Client: The target is a Deinococcus response regulator, or possibly one domain of it: MKHRPMQLLMVDDNSEDVELFQRLFEEIAPEIEFSSATSAAQVLTLIGAGNRRLPDLILLDLKMPATDGHDLLAYLKARPELKPLPVVILSASDHEDDVFRAYHGLASAYLIKPTTHQGCRAMVETLHGFWQHVSFPHIRN

My starting design is a 68-residue minibinder: QYLAAEYDGDVKRSVVDGLAYLILKKMGVKFTDKQLDDAMKEVVGDDEDKEVKESDVEKVVEKVIKNN

In silico complex, binder last:
């Protein structure tokens, strides 16, 4: 009997960061279906496709030039059908206001991007181990 | 691109709603959820399953601003 693979969506317009995390997840947690979007518009198109399952979790960067990640978080949490979808911030910003605002906006967690490859690897290993014990909402939309 | 349906000209109503929301926030326009919902109904109707034009985003944004 096969269980459904976890579907992870990383939202980040920095292609180097996306490529790094994609490679790390493919190596460490190959059972996770990793997808990416470089803009809020791309996210909205993916979740609005109708016949697609929503991702189980979104990793969201706050600092995207075209779209404030806080605004995207607020939009997702303002729509009842999307509100249960976990959103975890993954951002280079460690500014106290960004952290507070994200949690007030109902982020599930705030992860600060490591500045080294080994730090990023350690983070992915930790997330992989943690998520194996997590039950996701599995909201069929 | 994965979203070939986007290139076929039509998008879901929720995409227009979300894009209009984000554009209005980027512009610094203050608006309520009701104002956006009303503008959506006027421009694209209230049929949640009906596909609409991506160009409708601009019309929704303009409607919210005009009524603000």
């Amino acid at each position: 009997m096969k269980h459904r693979p976890m579907q992870l969506l990383m939202v980040d317009d920095n292609s180097e960061d996306v490529e790094l995390f994609q490679r790390l997840f493919e190596e460490i947690a190959p059972e996770i279906e990793f997808s990416s979007a470089t803009s809020a518009a791309q996210v909205l198109t993916l979740i609005g496709a109708g016949n697609r399952r929503l991702p189980d979790l979104i990793l969201l960067d706050l600092k995207m030039p075209a779209t404030d990640g806080h605004d995207l978080l607020a939009y997702l949490k303002a729509r009842p059908e999307l509100k249960p979808l976990p959103v975890v911030i993954l951002s280079a910003s460690d500014h106290e206001d960004d952290v507070f605002r994200a949690y007030h906006g109902l982020a599930s967690a705030y992860l600060i991007k490591p500045t080294t490859h080994q730090g990023c690897r350690a983070m992915v290993e930790t997330l992989h181990g943690f998520w194996q014990h997590v039950s996701f909402p599995h909201i069929r939309n | 691109q994965y979203l070939a349906a986007e290139y076929d000209g039509d998008v879901k109503r929720s995409v227009v709603d979300g894009l209009a929301y984000l554009i209005l926030k980027k512009m610094g326009v203050k608006f309520t959820d009701k104002q956006l919902d009303d503008a959506m109904k006027e421009v694209v109707g209230d049929d949640e399953d009906k596909e609409v034009k991506e160009s409708d985003v601009e019309k929704v944004v303009e409607k919210v601003i005009k009524n603000n």

Where does it sit?

Consultant: The target's site is mostly helical, running through Ala41, Leu44, Thr45 and Gly48, and through Asp71, Ala74, Tyr75 and Ala78, with Arg79 in a loop. The binder's second helix makes most of the contact. Every structure and outcome here is computed, and none is measured. Each design is compared with the incumbent, the best so far.

Client: Does mutating the binder's Gly18 to Pro and Leu19 to Phe leave predicted binding unchanged?

Consultant: No, it falls sharply. In the second helix, Gly18's backbone hydrogen-bonds to target Tyr75, and Leu19 rests against target Ala41 and Leu44. The mutant has no reliable pose. Proline may distort the helix, or phenylalanine may be too bulky; the pair leaves that open.

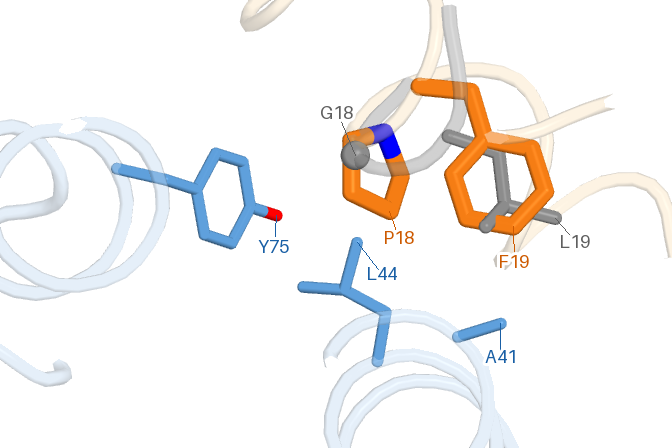
Gly18 to Pro and Leu19 to Phe near target Ala41, Leu44 and Tyr75, with old side chains gray, new ones orange and target residues blue. These views use one predicted model apiece and draw its polar contacts as dashes; the description keeps to bonds found in a majority of the models.

Client: Is it true that Tyr21 to Phe would leave modelled binding unaffected?

Consultant: No, it would rise, and this becomes the incumbent. The second-helix ring still lies against target Tyr75 and now meets Ala74 too, perhaps suiting that nonpolar patch without its hydroxyl. Elsewhere, binder Val15 reaches target Leu44, and binder Asp33 forms a salt bridge with target Arg79.

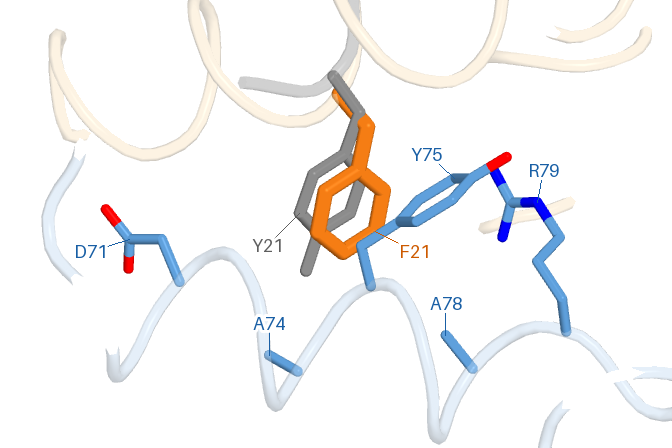
Tyr21 to Phe beside target Ala74 and Tyr75.

Client: Is the Gly18 to Met variant an improvement over the incumbent?

Consultant: No, it's a large predicted step backward. Gly18 only grazes target Leu44 and Tyr75, yet with methionine no dependable pose emerges. The helix probably lies too close to the target here to admit a long side chain.

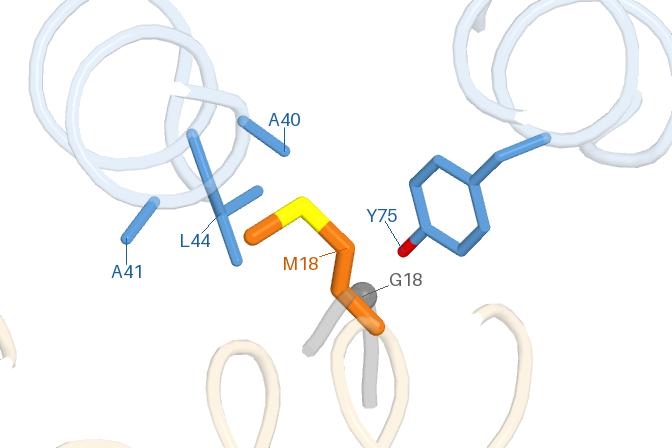
Gly18 to Met near target Leu44 and Tyr75.

Client: Does Gln1 to Thr leave predicted binding unchanged?

Consultant: Yes, about the same, so the incumbent stays. Neither residue, at the binder's loop end, keeps hold of the target.

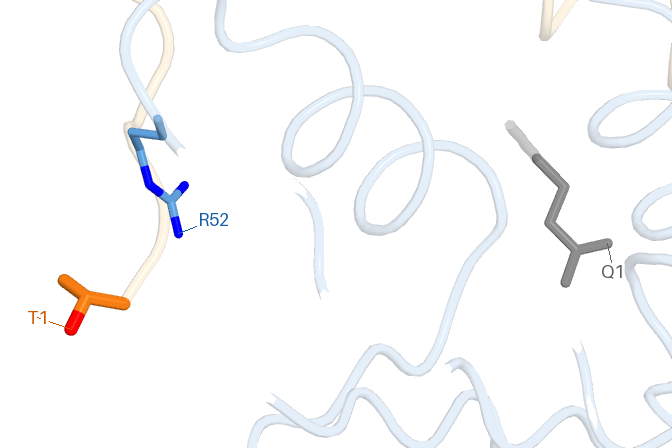
Gln1 to Thr near target Arg52, with the old binder overlaid on the new pose.

Client: Would Asp17 to Thr leave computed binding unaffected?

Consultant: No, it would drop. From the second helix, Asp17 hydrogen-bonds to target Tyr75 and forms a salt bridge with Arg79. Neutral threonine merely brushes Arg79. Binder Asp37 replaces Asp33 in pairing with that arginine, apparently without making up the loss.

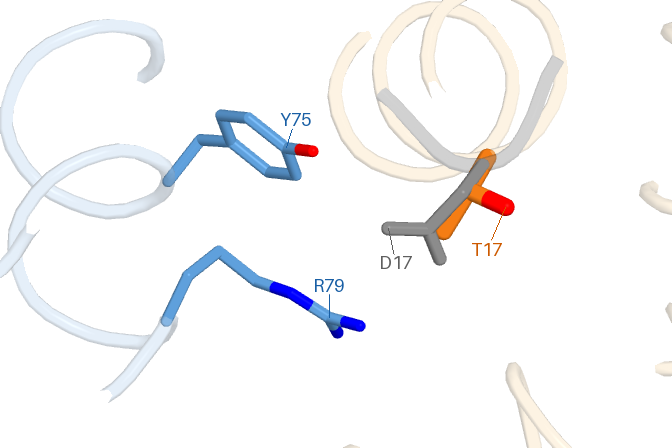
Asp17 to Thr beside target Tyr75 and Arg79.

Client: Does the Lys12 to Glu variant improve on the incumbent?

Consultant: Yes, it's a predicted improvement, and it carries forward. The loop lysine skims target Gly48 and Gly50, whereas glutamate settles against Gly48. Binder Ser14 gains a hydrogen bond to the backbone of target Leu44, and binder Val15 meets target Thr45. Glutamate forms no salt bridge, so the gain may come from closer seating.

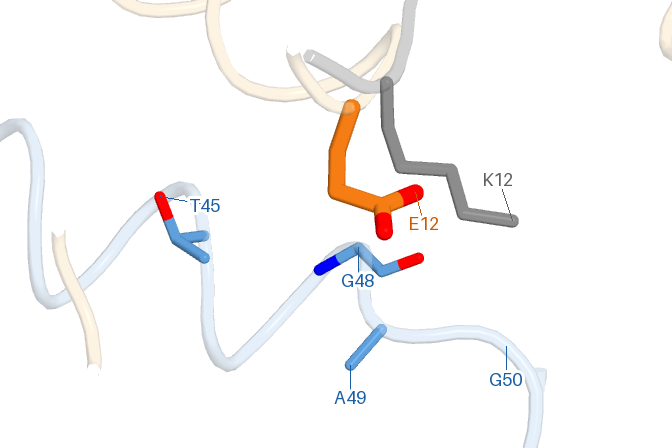
Lys12 to Glu near target Thr45, Gly48 and Gly50.

Client: Do Leu3 to Asp and Asp17 to Glu together leave predicted binding unchanged?

Consultant: No, it goes far down. Position 3, in the first helix, has no lasting target contact before or after. Glu17 keeps the salt bridge to target Arg79 but loses Tyr75, and binder Ser14 loses its hydrogen bond. The longer acid may fit poorly, though a charge at position 3 could also unsettle the fold.

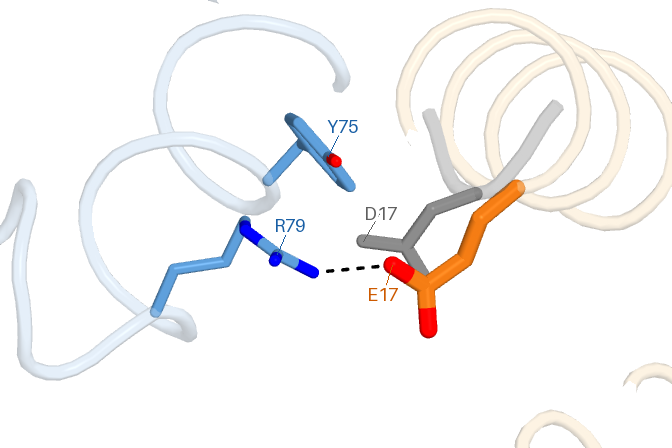
Asp17 to Glu beside target Tyr75 and Arg79.

Client: Is it true that Lys25 to Arg with Asp33 to Met would leave modelled binding unaffected?

Consultant: No, it would rise greatly, making this the incumbent. Lys25, in the second helix, leans on target Asp71; arginine adds a salt bridge to it. In the third helix, Met33 trades aspartate's salt bridge for packing against target Ala78 and Arg79. Binder Asp37 takes over that bridge, and binder Glu12 reaches target Thr45. Both mutations look chemically suitable, but their shares can't be separated.

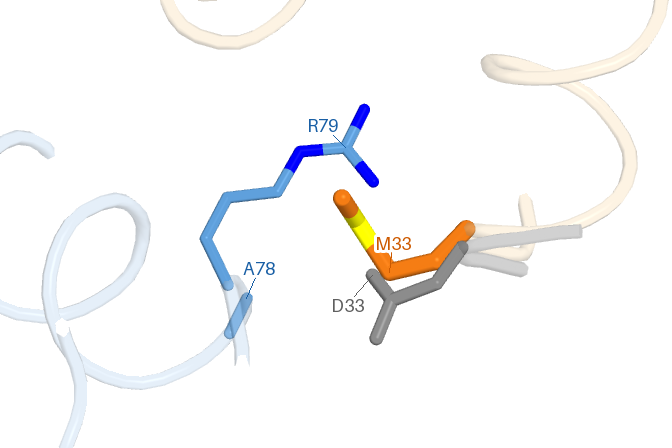
Asp33 to Met beside target Ala78 and Arg79.

Client: Is the Ser14 to Thr variant better than the incumbent?

Consultant: No, it's predicted to be on par and isn't kept. This second-helix position exchanges its hydrogen bond to the backbone of target Leu44 for packing against Leu44, Ile47 and Gly48. Binder Glu12 shifts from target Thr45 to Ala49. The added methyl's contacts seem to offset the lost bond.

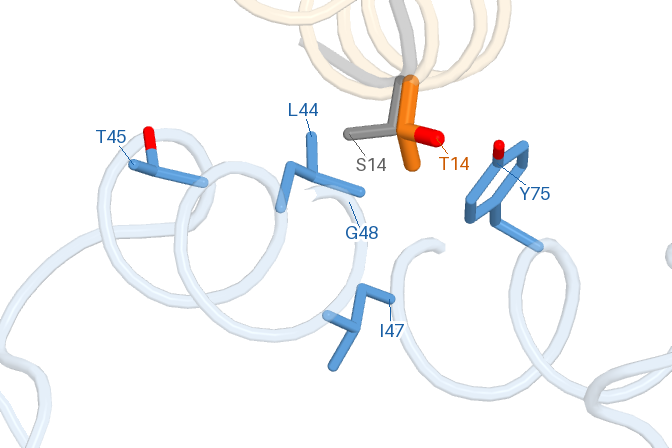
Ser14 to Thr near target Leu44, Ile47 and Gly48.

Client: Does Asp17 to Gln leave computed binding unchanged?

Consultant: No, it falls steeply. Glutamine keeps the hydrogen bond and packing with target Tyr75 but cannot form the salt bridge to Arg79. Binder Glu12, Ser14 and Met33 also lose contacts, suggesting that Asp17 helps position the wider interface.

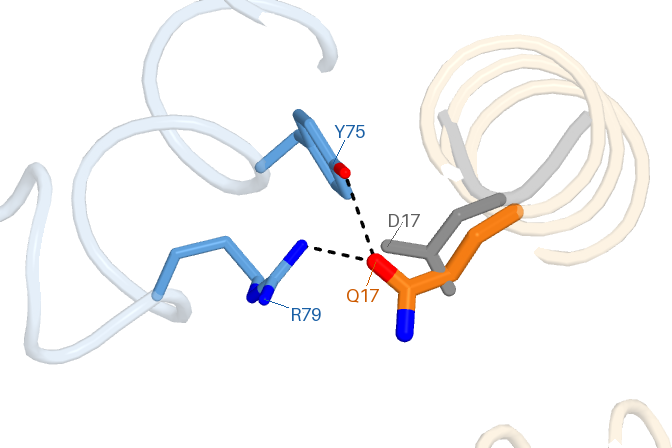
Asp17 to Gln beside target Tyr75 and Arg79.

Client: Would returning Phe21 to Tyr leave predicted binding unaffected?

Consultant: Yes, essentially, so Phe21 stays. Both rings lie against target Ala74 and Tyr75. Phenylalanine's earlier advantage apparently depends on the rest of the design.

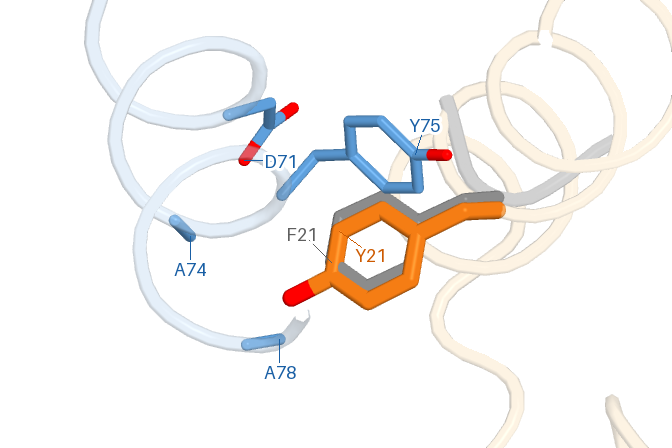
Phe21 to Tyr beside target Ala74 and Tyr75.

Client: Is the Asp17 to Asn variant an improvement?

Consultant: No, it's a big step backward in the prediction. Asparagine hydrogen-bonds to target Tyr75 and Arg79, but the salt bridge and the packing on Tyr75 go, and binder Glu12 leaves target Thr45. Since asparagine is nearly aspartate's shape, the missing charge is the likeliest cause.

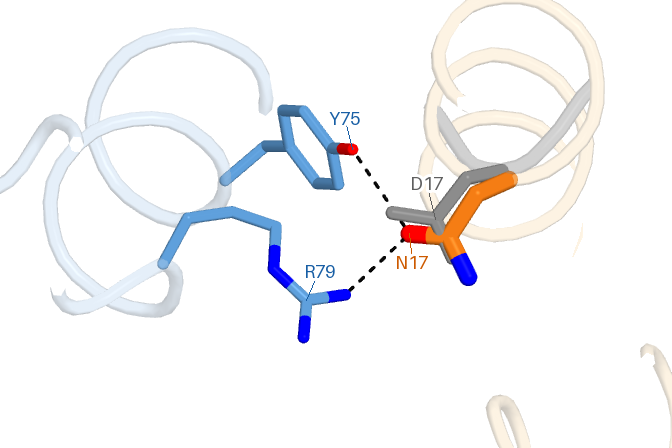
Asp17 to Asn beside target Tyr75 and Arg79.

Client: Does Met33 to Phe leave modelled binding unchanged?

Consultant: No, it goes down. Both side chains touch target Ala78 and Arg79, so the contacts don't explain it. A rigid ring may fit less comfortably than a flexible chain.

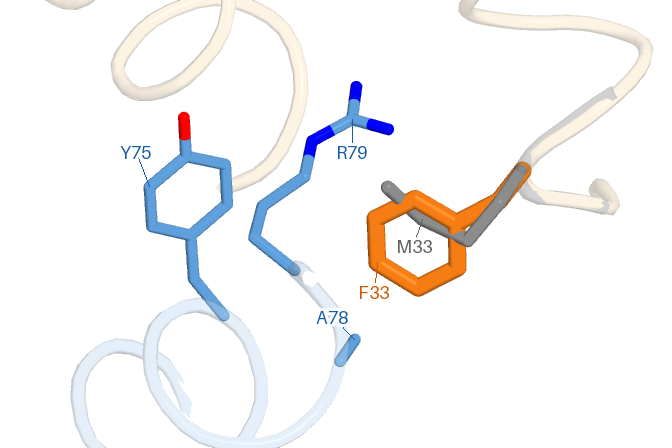
Met33 to Phe beside target Ala78 and Arg79.

Client: Is it true that Met33 to Glu would leave predicted binding unaffected?

Consultant: No, it would drop. Glutamate stays against target Ala78 but loses Arg79, despite their opposite charges, and binder Leu19 loses target Ala41. With binder Asp17 and Asp37 already pairing with that arginine, nonpolar packing is probably more useful here.

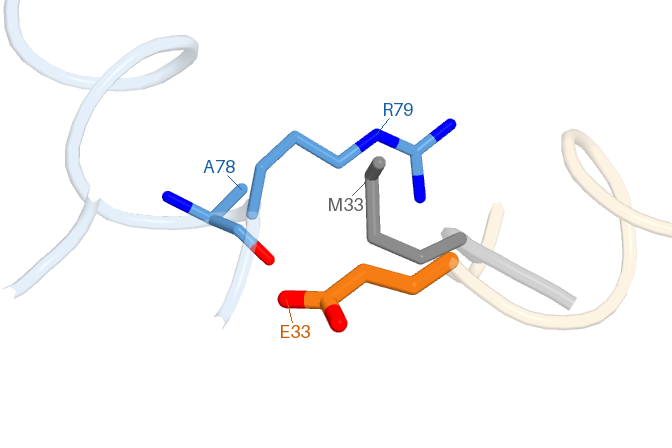
Met33 to Glu beside target Ala78 and Arg79.

Client: Does the variant with Glu12 to Tyr and Glu58 to Asp beat the incumbent?

Consultant: No, it's computed to be level, and neither mutation is kept. Tyr12 retains glutamate's contacts with target Thr45 and Gly48 and adds Ala49. Position 58, in the fourth helix, has no persistent target contact either way. Position 12 seems not to need a negative charge.

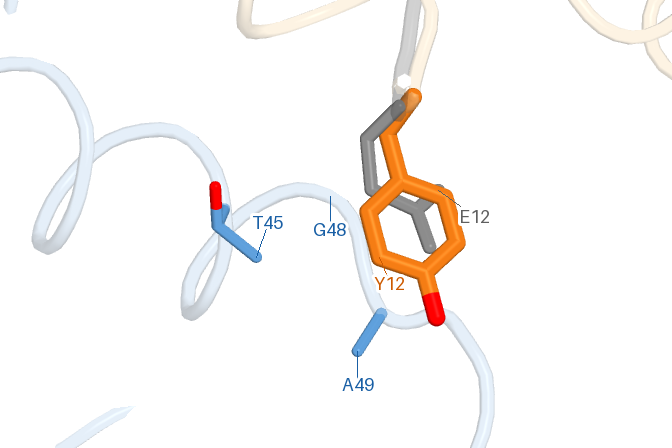
Glu12 to Tyr near target Thr45, Gly48 and Ala49.

Client: Does Phe21 to Val leave predicted binding unchanged?

Consultant: No, it declines. Valine still touches target Tyr75 but loses Ala74. It is probably too short to cover the patch as a ring can.

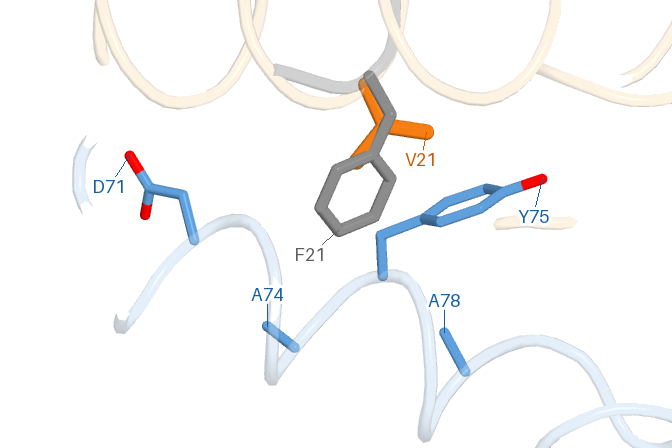
Phe21 to Val beside target Ala74 and Tyr75.

Client: Which design comes out best?

Consultant: The one carrying Lys12 to Glu, Tyr21 to Phe, Lys25 to Arg and Asp33 to Met. It has a confidently modelled interface and is predicted to bind far better than the start.

Its sequence is: QYLAAEYDGDVERSVVDGLAFLILRKMGVKFTMKQLDDAMKEVVGDDEDKEVKESDVEKVVEKVIKNN

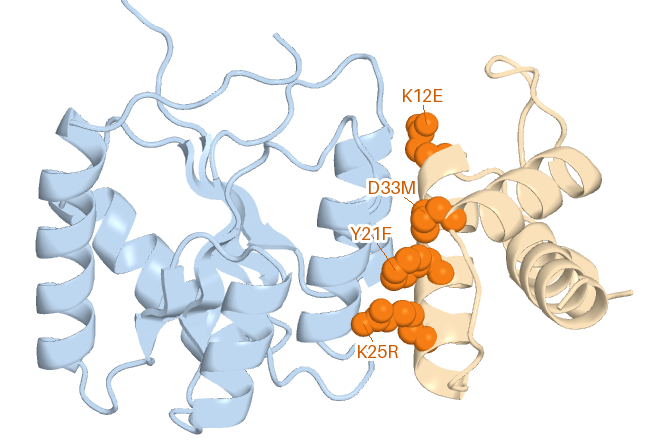
The final complex, with the target pale blue, the binder pale orange and side chains that differ from the start as orange spheres.

Client: What does this target want from a binder?

Consultant: The predictions favor aspartate at binder position 17, engaging target Tyr75 and Arg79, with glycine at 18 and an aromatic ring at 21 over target Ala74 and Tyr75. They favor Arg25, paired with target Asp71, together with Met33 against target Ala78 and Arg79, while binder Asp37 supplies another salt bridge to Arg79.

Binder Val15 and Leu19 provide nonpolar cover around target Leu44, and binder Leu22 rests on target Asp71. Position 14 accepts serine or threonine, and position 12 glutamate or, apparently, tyrosine.

The predictions argue against neutral replacements at 17, bulk at 18, a short side chain at 21, and phenylalanine or glutamate at 33. Pro18 with Phe19, and Asp3 with Glu17, are also disfavored, though only as pairs.